The target is the translation elongation factor EFTs/EF1B dimerisation domain-containing protein from Colossusvirus.

Target sequence: MSVGRISTYTHSDKITPNKGAAVVKVTCQTDFAAKTDEFIAFADKVAKFSFASLVVAGDISGWKQVIESFPDLEEERQALSKTLKETVTVEDIVILTL

Starting nanobody, numbered sequentially like the target: QVQLVESGGGLVQPGGSLRLSCAASGSISRYRLMGWYRQAPGKQRELVAHILDDVITDYADSVKGRFTISRDNAKNTVYLQMNSLKPEDTAVYYCNEKVYVGGRRIRVRGTVEESWGQGTQVTVSS

Backbone model:
Amino acid sequence: MSVGRISTYTHSDKITPNKGAAVVKVTCQTDFAAKTDEFIAFADKVAKFSFASLVVAGDISGWKQVIESFPDLEEERQALSKTLKETVTVEDIVILTL
Amino acid sequence: QVQLVESGGGLVQPGGSLRLSCAASGSISRYRLMGWYRQAPGKQRELVAHILDDVITDYADSVKGRFTISRDNAKNTVYLQMNSLKPEDTAVYYCNEKVYVGGRRIRVRGTVEESWGQGTQVTVSS
Repeated sequence: MSVGRISTYTHSDKITPNKGAAVVKVTCQTDFAAKTDEFIAFADKVAKFSFASLVVAGDISGWKQVIESFPDLEEERQALSKTLKETVTVEDIVILTL
Repeated sequence: QVQLVESGGGLVQPGGSLRLSCAASGSISRYRLMGWYRQAPGKQRELVAHILDDVITDYADSVKGRFTISRDNAKNTVYLQMNSLKPEDTAVYYCNEKVYVGGRRIRVRGTVEESWGQGTQVTVSS
């Protein structure tokens, strides 16, 4: 059983509401870490920028492609892991588009 | 293909401001990422800022707090407001557009069509 957070992002623009979505699984080791504001904010940011990275690259096979588009996210993951003294991992990314 | 027309470059003193514009022509797309890259002499082209539709923005660390990207959907135009300019911002600035045409299934590769403008020179010197 994994400890962490499932975060979601729903993408809308002024013309088309709810036109896409991203769901991401971000894990760590303790429930305490998963409930911190920092972990939650990171997981929510991963959902949002995973959706954006699809438009940058045309493909999402995992975290490696997201950080090719947005390298600062890997720095943020590593900094969060250091602050929490836990391994923070982006395990899976699922994206739907209309 | 989308045609991208940049304007607004020029010569400015350090601490000054410029506003770049990029007008796009072409068909409406469901997912459109527009932005600005820059290239100084002898350096590789680097991302400055981009915006997905009118919602998700991202900035290079070197310009955060000084530059703002925005989009006017009525004019199909993206803007880069550049404040507190430094000599290090001197470069040719290129407008870029990526248009995603999605796959029909989760994790199925879509197509991204990319277009570039011809560039506009920004020079910051005293």

Every structure and outcome here is computed, and none is measured.

## Ile106 to Gly

The binder's Ile106, in CDR3, packs against target Val94. What is your best estimate: does Gly strengthen, weaken or preserve binding? It strengthens it, by this prediction, and the mutant becomes the parent sequence.

Gly106 only grazes target Ile95, Leu96 and Thr97, and binder Arg107 loses its salt bridge to target Asp92. The contacts don't explain the gain.

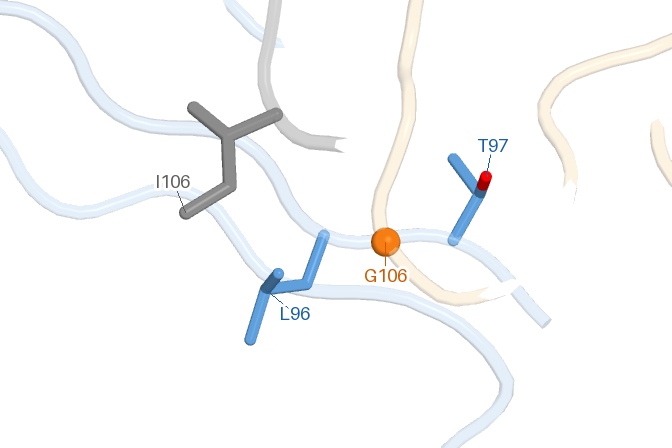
Ile106 to Gly near target Leu96 and Thr97, with the old side chain gray (overlaid on the new pose), the new residue orange and the target blue. In every panel, a dashed line is a polar contact in that particular model; the discussion ignores those that don't recur across predictions.

## Leu52 to Val, Ile56 to Gly

In CDR2, Leu52 packs against target His11, Phe51, Ala52 and Val55, and Ile56 against target Tyr9, Lys48, Phe49 and Ala52. Does this mutant show enhanced affinity over the parent sequence? No, predicted affinity is greatly diminished.

No reliable pose emerges. Shrinking both side chains probably strips hydrophobic cover from the target's helix.

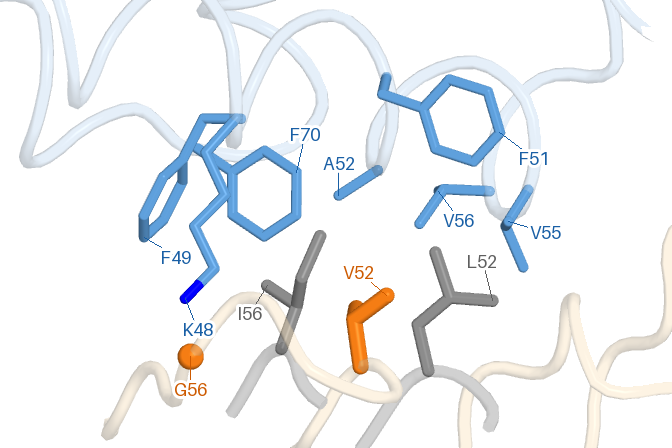
Leu52 to Val and Ile56 to Gly, with target Lys48, Phe49, Phe51 and Ala52.

## Val101 to Tyr, Val108 to Gly

In CDR3, Val101 has no lasting target contact, while Val108 rests on target Leu54 and Ile95. Which way does binding move with both swaps? Upward: predicted binding improves, and this becomes the parent sequence.

Tyr101 also stays clear, and Gly108 brushes target Gly58 and Asp59. Binder Gly106 gains a backbone-to-backbone hydrogen bond with target Thr97, and Arg107 packs against target Leu96. The loop may settle better along the strand, though neither swap alone can be credited.

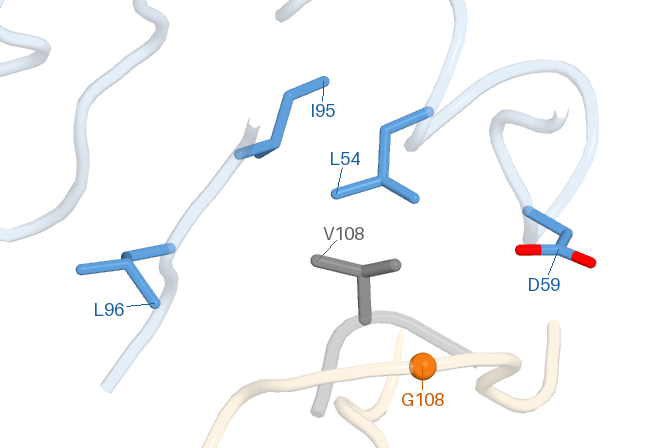
Val108 to Gly, with target Leu54, Asp59, Ile95 and Leu96.

## Gly102 to Pro

Gly102 in CDR3 grazes target Thr97. May I ask whether Pro reduces the binder's hold? No, the predicted hold is about the same, and the parent sequence stays.

Pro102 packs against Thr97, but that added contact apparently counts for little.

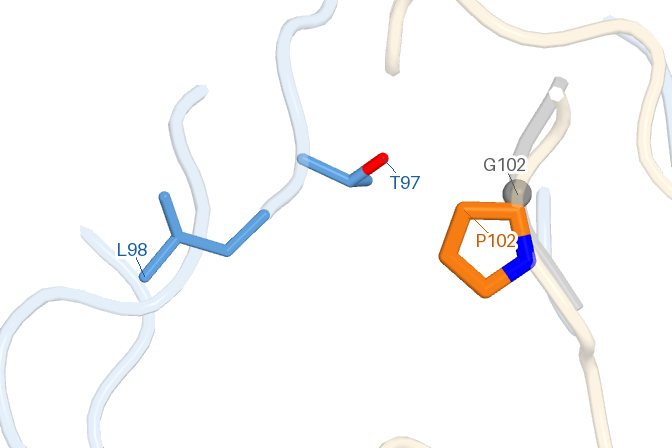
Gly102 to Pro, with target Thr97 and Leu98.

## Tyr31 to His

Tyr31 in CDR1 packs against target His11, Lys19, Phe51 and Thr97, and hydrogen-bonds to the backbones of target Lys19 and Leu98. What outcome would you expect from His? Binding is likely much impaired relative to the parent sequence.

His31 touches target Lys19, Phe51, Val55 and Thr97, but loses His11 and both hydrogen bonds. The shorter ring probably cannot reach where the tyrosine hydroxyl does.

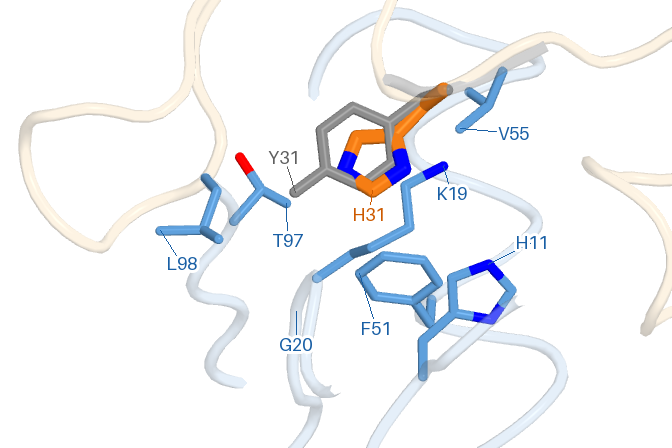
Tyr31 to His, with target His11, Lys19, Phe51, Thr97 and Leu98.

## Tyr31 to Gln, Gly110 to Asn

Tyr31 has those same contacts, and Gly110 in CDR3 makes a backbone hydrogen bond with target Gly58. Do these swaps impair binding? Yes, predicted binding is severely impaired.

The mutant has no dependable pose. Losing the aromatic ring could be enough, so the effect of Asn110 is unknown.

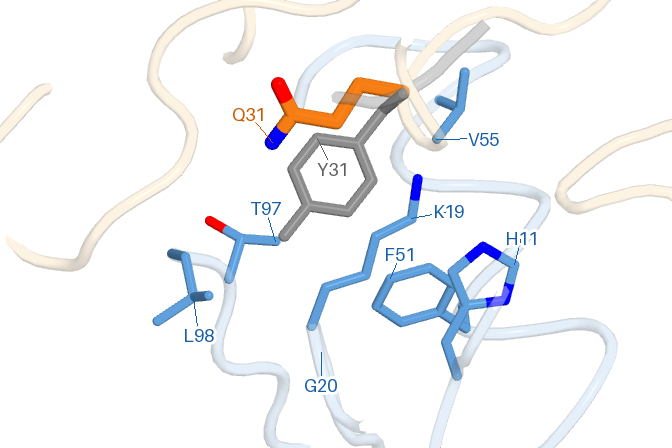
Tyr31 to Gln, overlaid on the parent's pose, with target His11, Lys19 and Phe51.

## Arg30 to Ser, Gly102 to Ser

Arg30 in CDR1 hydrogen-bonds through its backbone to target Lys19, and Gly102 skims target Thr97. Would you estimate that two serines strengthen, weaken or preserve binding? They roughly preserve it, by this estimate, and are not carried forward.

Ser30 keeps the backbone bond. Ser102 hydrogen-bonds to target Thr97 and the Leu98 backbone, while binder Arg109 loses its salt bridge to target Asp59. Gains and losses may cancel.

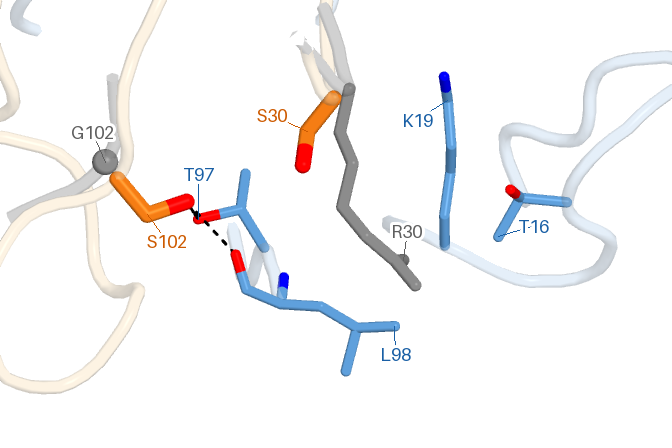
Arg30 to Ser and Gly102 to Ser, with target Lys19, Thr97 and Leu98.

## Arg30 to Gly

Arg30, with its backbone bond to target Lys19, now changes alone. Does Gly enhance affinity? No, computed affinity is diminished.

That bond survives, and binder Lys64 gains a salt bridge to target Asp72, but Gly106 and Arg107 lose their contacts with target Thr97 and Leu96. Since the Ser30 mutant is tolerated, glycine's flexibility may matter more than the missing charge.

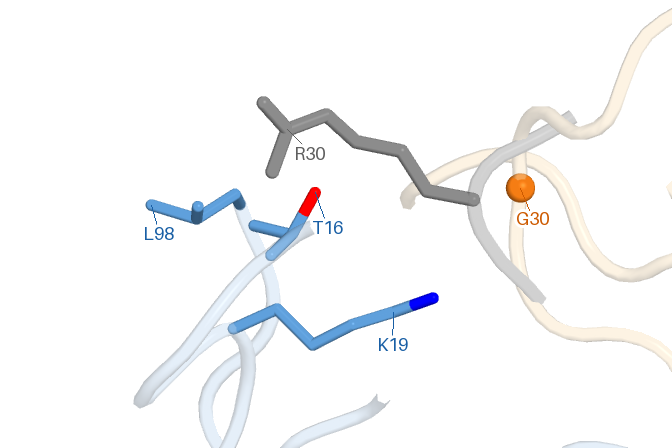
Arg30 to Gly, with target Thr16, Lys19 and Leu98.

## Asp54 to His

Asp54 in CDR2 lightly touches the target's loop at Asp13 and Lys14. In which direction does His move binding? Downward: modelled binding deteriorates.

His54 packs against both residues, and binder Tyr31 adds contact with target Val55. Extra packing may not repay the loss of a negative charge near Lys14.

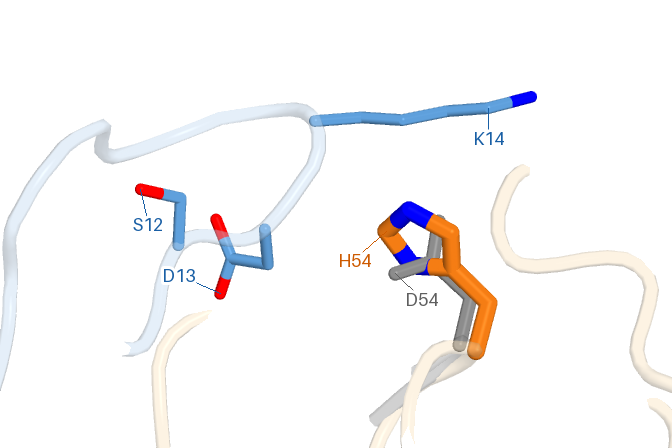
Asp54 to His, with target Ser12, Asp13 and Lys14.

## Tyr31 to Arg, Asp54 to Gly

Tyr31 sits among target His11, Lys19, Phe51 and Thr97, and Asp54 skirts target Asp13 and Lys14. Do these swaps loosen the binder's hold? Yes, the predicted hold is sharply reduced.

No convincing pose is found. Arg would bring positive charge beside Lys19 just as Gly removes a negative one, and either could contribute.

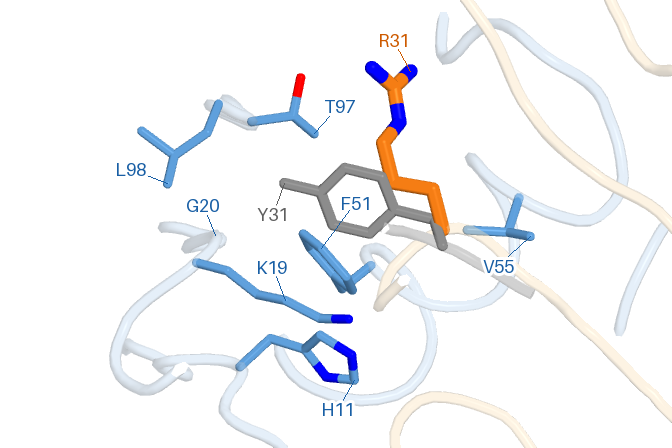
Tyr31 to Arg, overlaid on the parent's pose, with target His11, Lys19 and Phe51.

## Leu52 to Glu, Thr57 to Ser

Leu52 covers target His11, Phe51, Ala52 and Val55, while Thr57, also in CDR2, just reaches target Phe49. What should we expect of this mutant? Binding is likely far poorer than the parent's.

The pose is uncertain. Burying a carboxylate against a largely hydrophobic patch is the probable cost, though Ser57 is not tested alone.

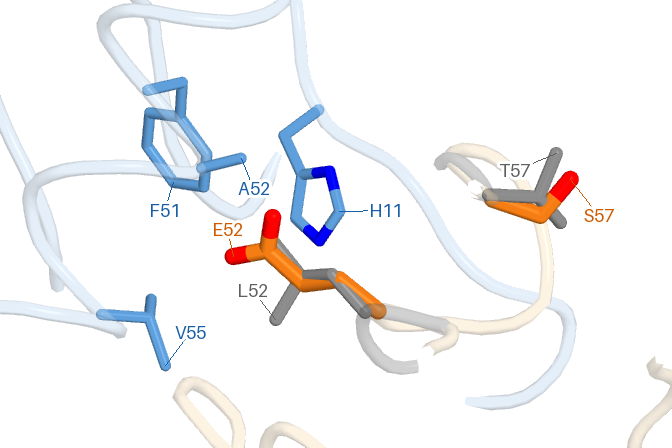
Leu52 to Glu and Thr57 to Ser, overlaid on the parent's pose, with target His11, Phe51, Ala52 and Val55.

## Tyr31 to Ile, Lys98 to Gln

Tyr31 bridges target His11, Lys19, Phe51 and Thr97, and the binder's Lys98, in CDR3, leans on target Val56. Does this pair of swaps impair binding? Yes, heavily, in the prediction.

Ile31 keeps only Lys19 and Phe51, with no hydrogen bonds, and Gln98 makes no lasting contact. New binder contacts around target Asp13 to Ile15 evidently don't compensate. Hydrophobicity alone seems insufficient at position 31.

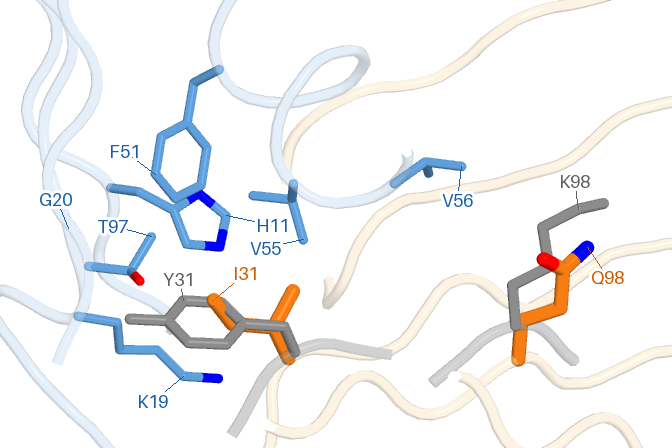
Tyr31 to Ile and Lys98 to Gln, with target Lys19, Phe51 and Val56.

## Ser29 to Ala, Thr57 to Ile

Ser29 in CDR1 has no lasting target contact, and Thr57 grazes target Phe49. What is your estimate: stronger, weaker or preserved binding? Much stronger, by this prediction, and the mutant becomes the parent sequence.

Ala29 stays clear, while Ile57 packs against target Lys48, Phe49, Ala52 and Phe70. Binder Ile56 trades some packing for a backbone hydrogen bond to Lys48, and Arg30 reaches target Leu98. Filling the hydrophobic patch with Ile57 plausibly explains the gain, although the swaps are not separated.

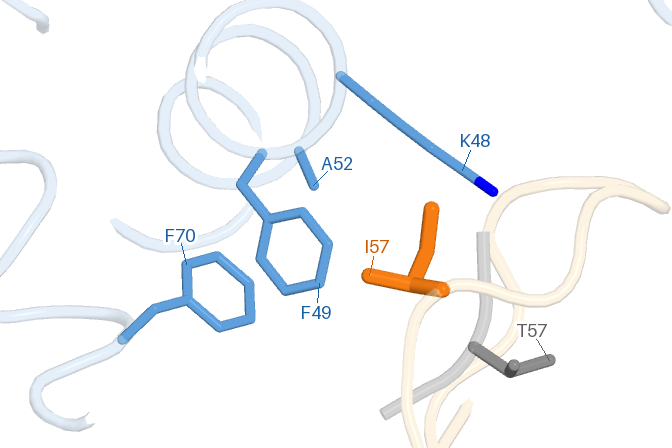
Thr57 to Ile, with target Lys48, Phe49, Ala52 and Phe70.

## Tyr31 to Val, Asp58 to Thr

Tyr31 still bonds to the backbones of target Lys19 and Leu98, and Asp58 in CDR2 rests on target Phe49. Does this mutant show enhanced affinity? No, expected affinity is greatly diminished.

Val31 touches target His11, Lys19, Phe51 and Val55 but cannot make those bonds. Thr58 only brushes target Phe49 and Phe70, and binder Ile57 loses Phe49. Both sites may suffer.

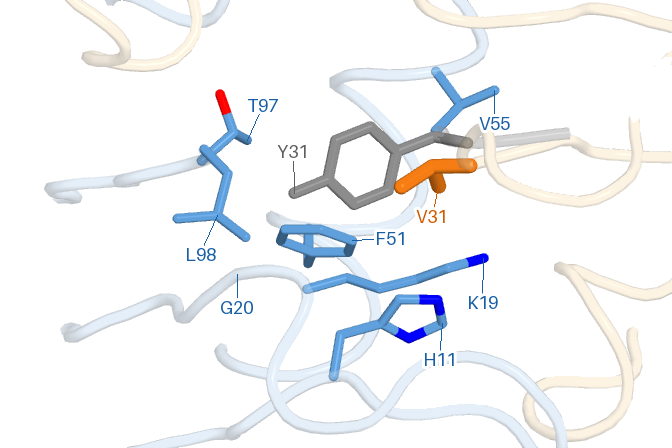
Tyr31 to Val, with target His11, Lys19, Phe51 and Val55.

## Tyr100 to Val

Tyr100 in CDR3 lies across target Leu54, Val55 and Gly58, at the helix's end. Which way does Val shift binding? Downward: predicted binding deteriorates.

Val100 touches target Val56 instead. Binder Gly110 loses its hydrogen bond to target Gly58, and Tyr31 its bond to target Leu98. The broad ring may help position both loops.

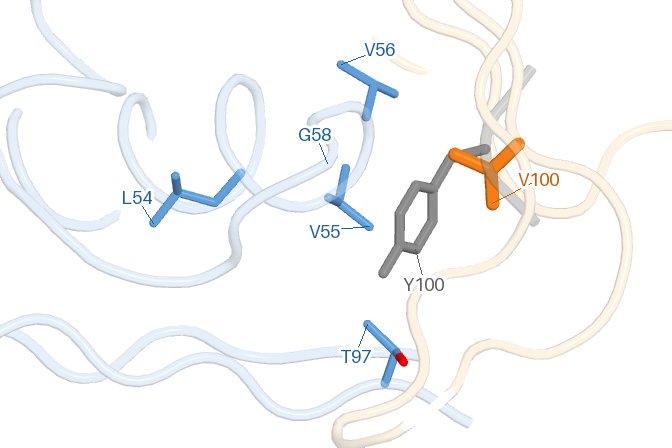
Tyr100 to Val, with target Leu54, Val55, Val56 and Gly58.

## Leu52 to Ala, Arg109 to Leu

Leu52 packs against target His11, Phe51 and Val55, and Arg109 in CDR3 skims target Gly58 and Asp59. Might these swaps reduce the binder's hold? Yes, the modelled hold is far weaker.

No trustworthy pose results. Ala probably leaves a hydrophobic gap, and Leu109 also removes a positive charge near Asp59.

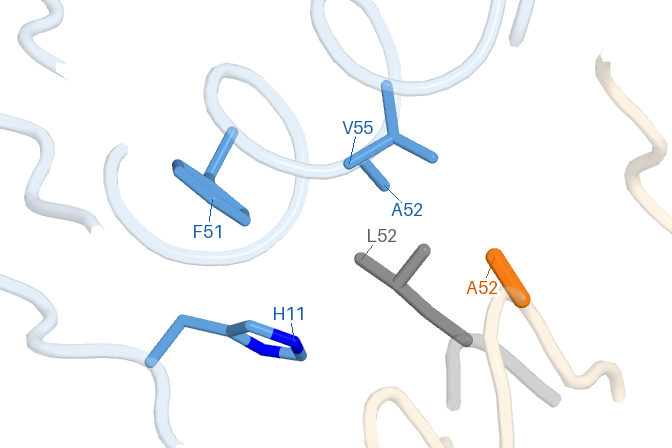
Leu52 to Ala, with target His11, Phe51, Ala52 and Val55.

## What this target wants

The best design carries Ser29 to Ala, Thr57 to Ile, Val101 to Tyr, Ile106 to Gly and Val108 to Gly. It is predicted to bind far better than the starting nanobody, with a confidently modelled interface.

Final sequence: QVQLVESGGGLVQPGGSLRLSCAASGSIARYRLMGWYRQAPGKQRELVAHILDDVIIDYADSVKGRFTISRDNAKNTVYLQMNSLKPEDTAVYYCNEKVYYGGRRGRGRGTVEESWGQGTQVTVSS

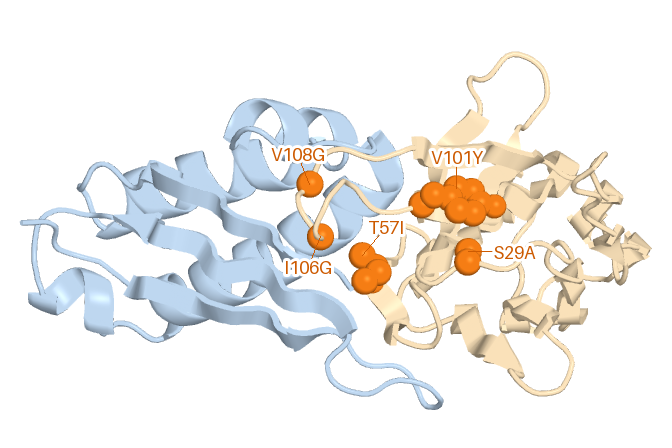
The final complex, target pale blue and binder pale orange, with side chains that differ from the start as orange spheres.

The predictions favor tyrosine at binder position 31, where it both packs and hydrogen-bonds to the target's backbone. Along the target's helix they favor hydrophobic bulk: Leu52 against Phe51 and Val55, Ile57 against Phe49 and Phe70, and Tyr100 across Leu54 and Val55. The evidence for Leu52 and Ile57 comes only from paired swaps.

Near target Lys19 and Lys14, the favored design keeps the acidic Asp53, itself untested, and Asp54. In CDR3 it has glycines at 106, 108 and 110, with backbone bonds to target Thr97 and Gly58.

The predictions argue against replacing Tyr31, shrinking Tyr100, making position 52 smaller or charged, and putting Gly at 30 or His at 54. Extra contacts, as at position 102, do not by themselves improve predicted binding.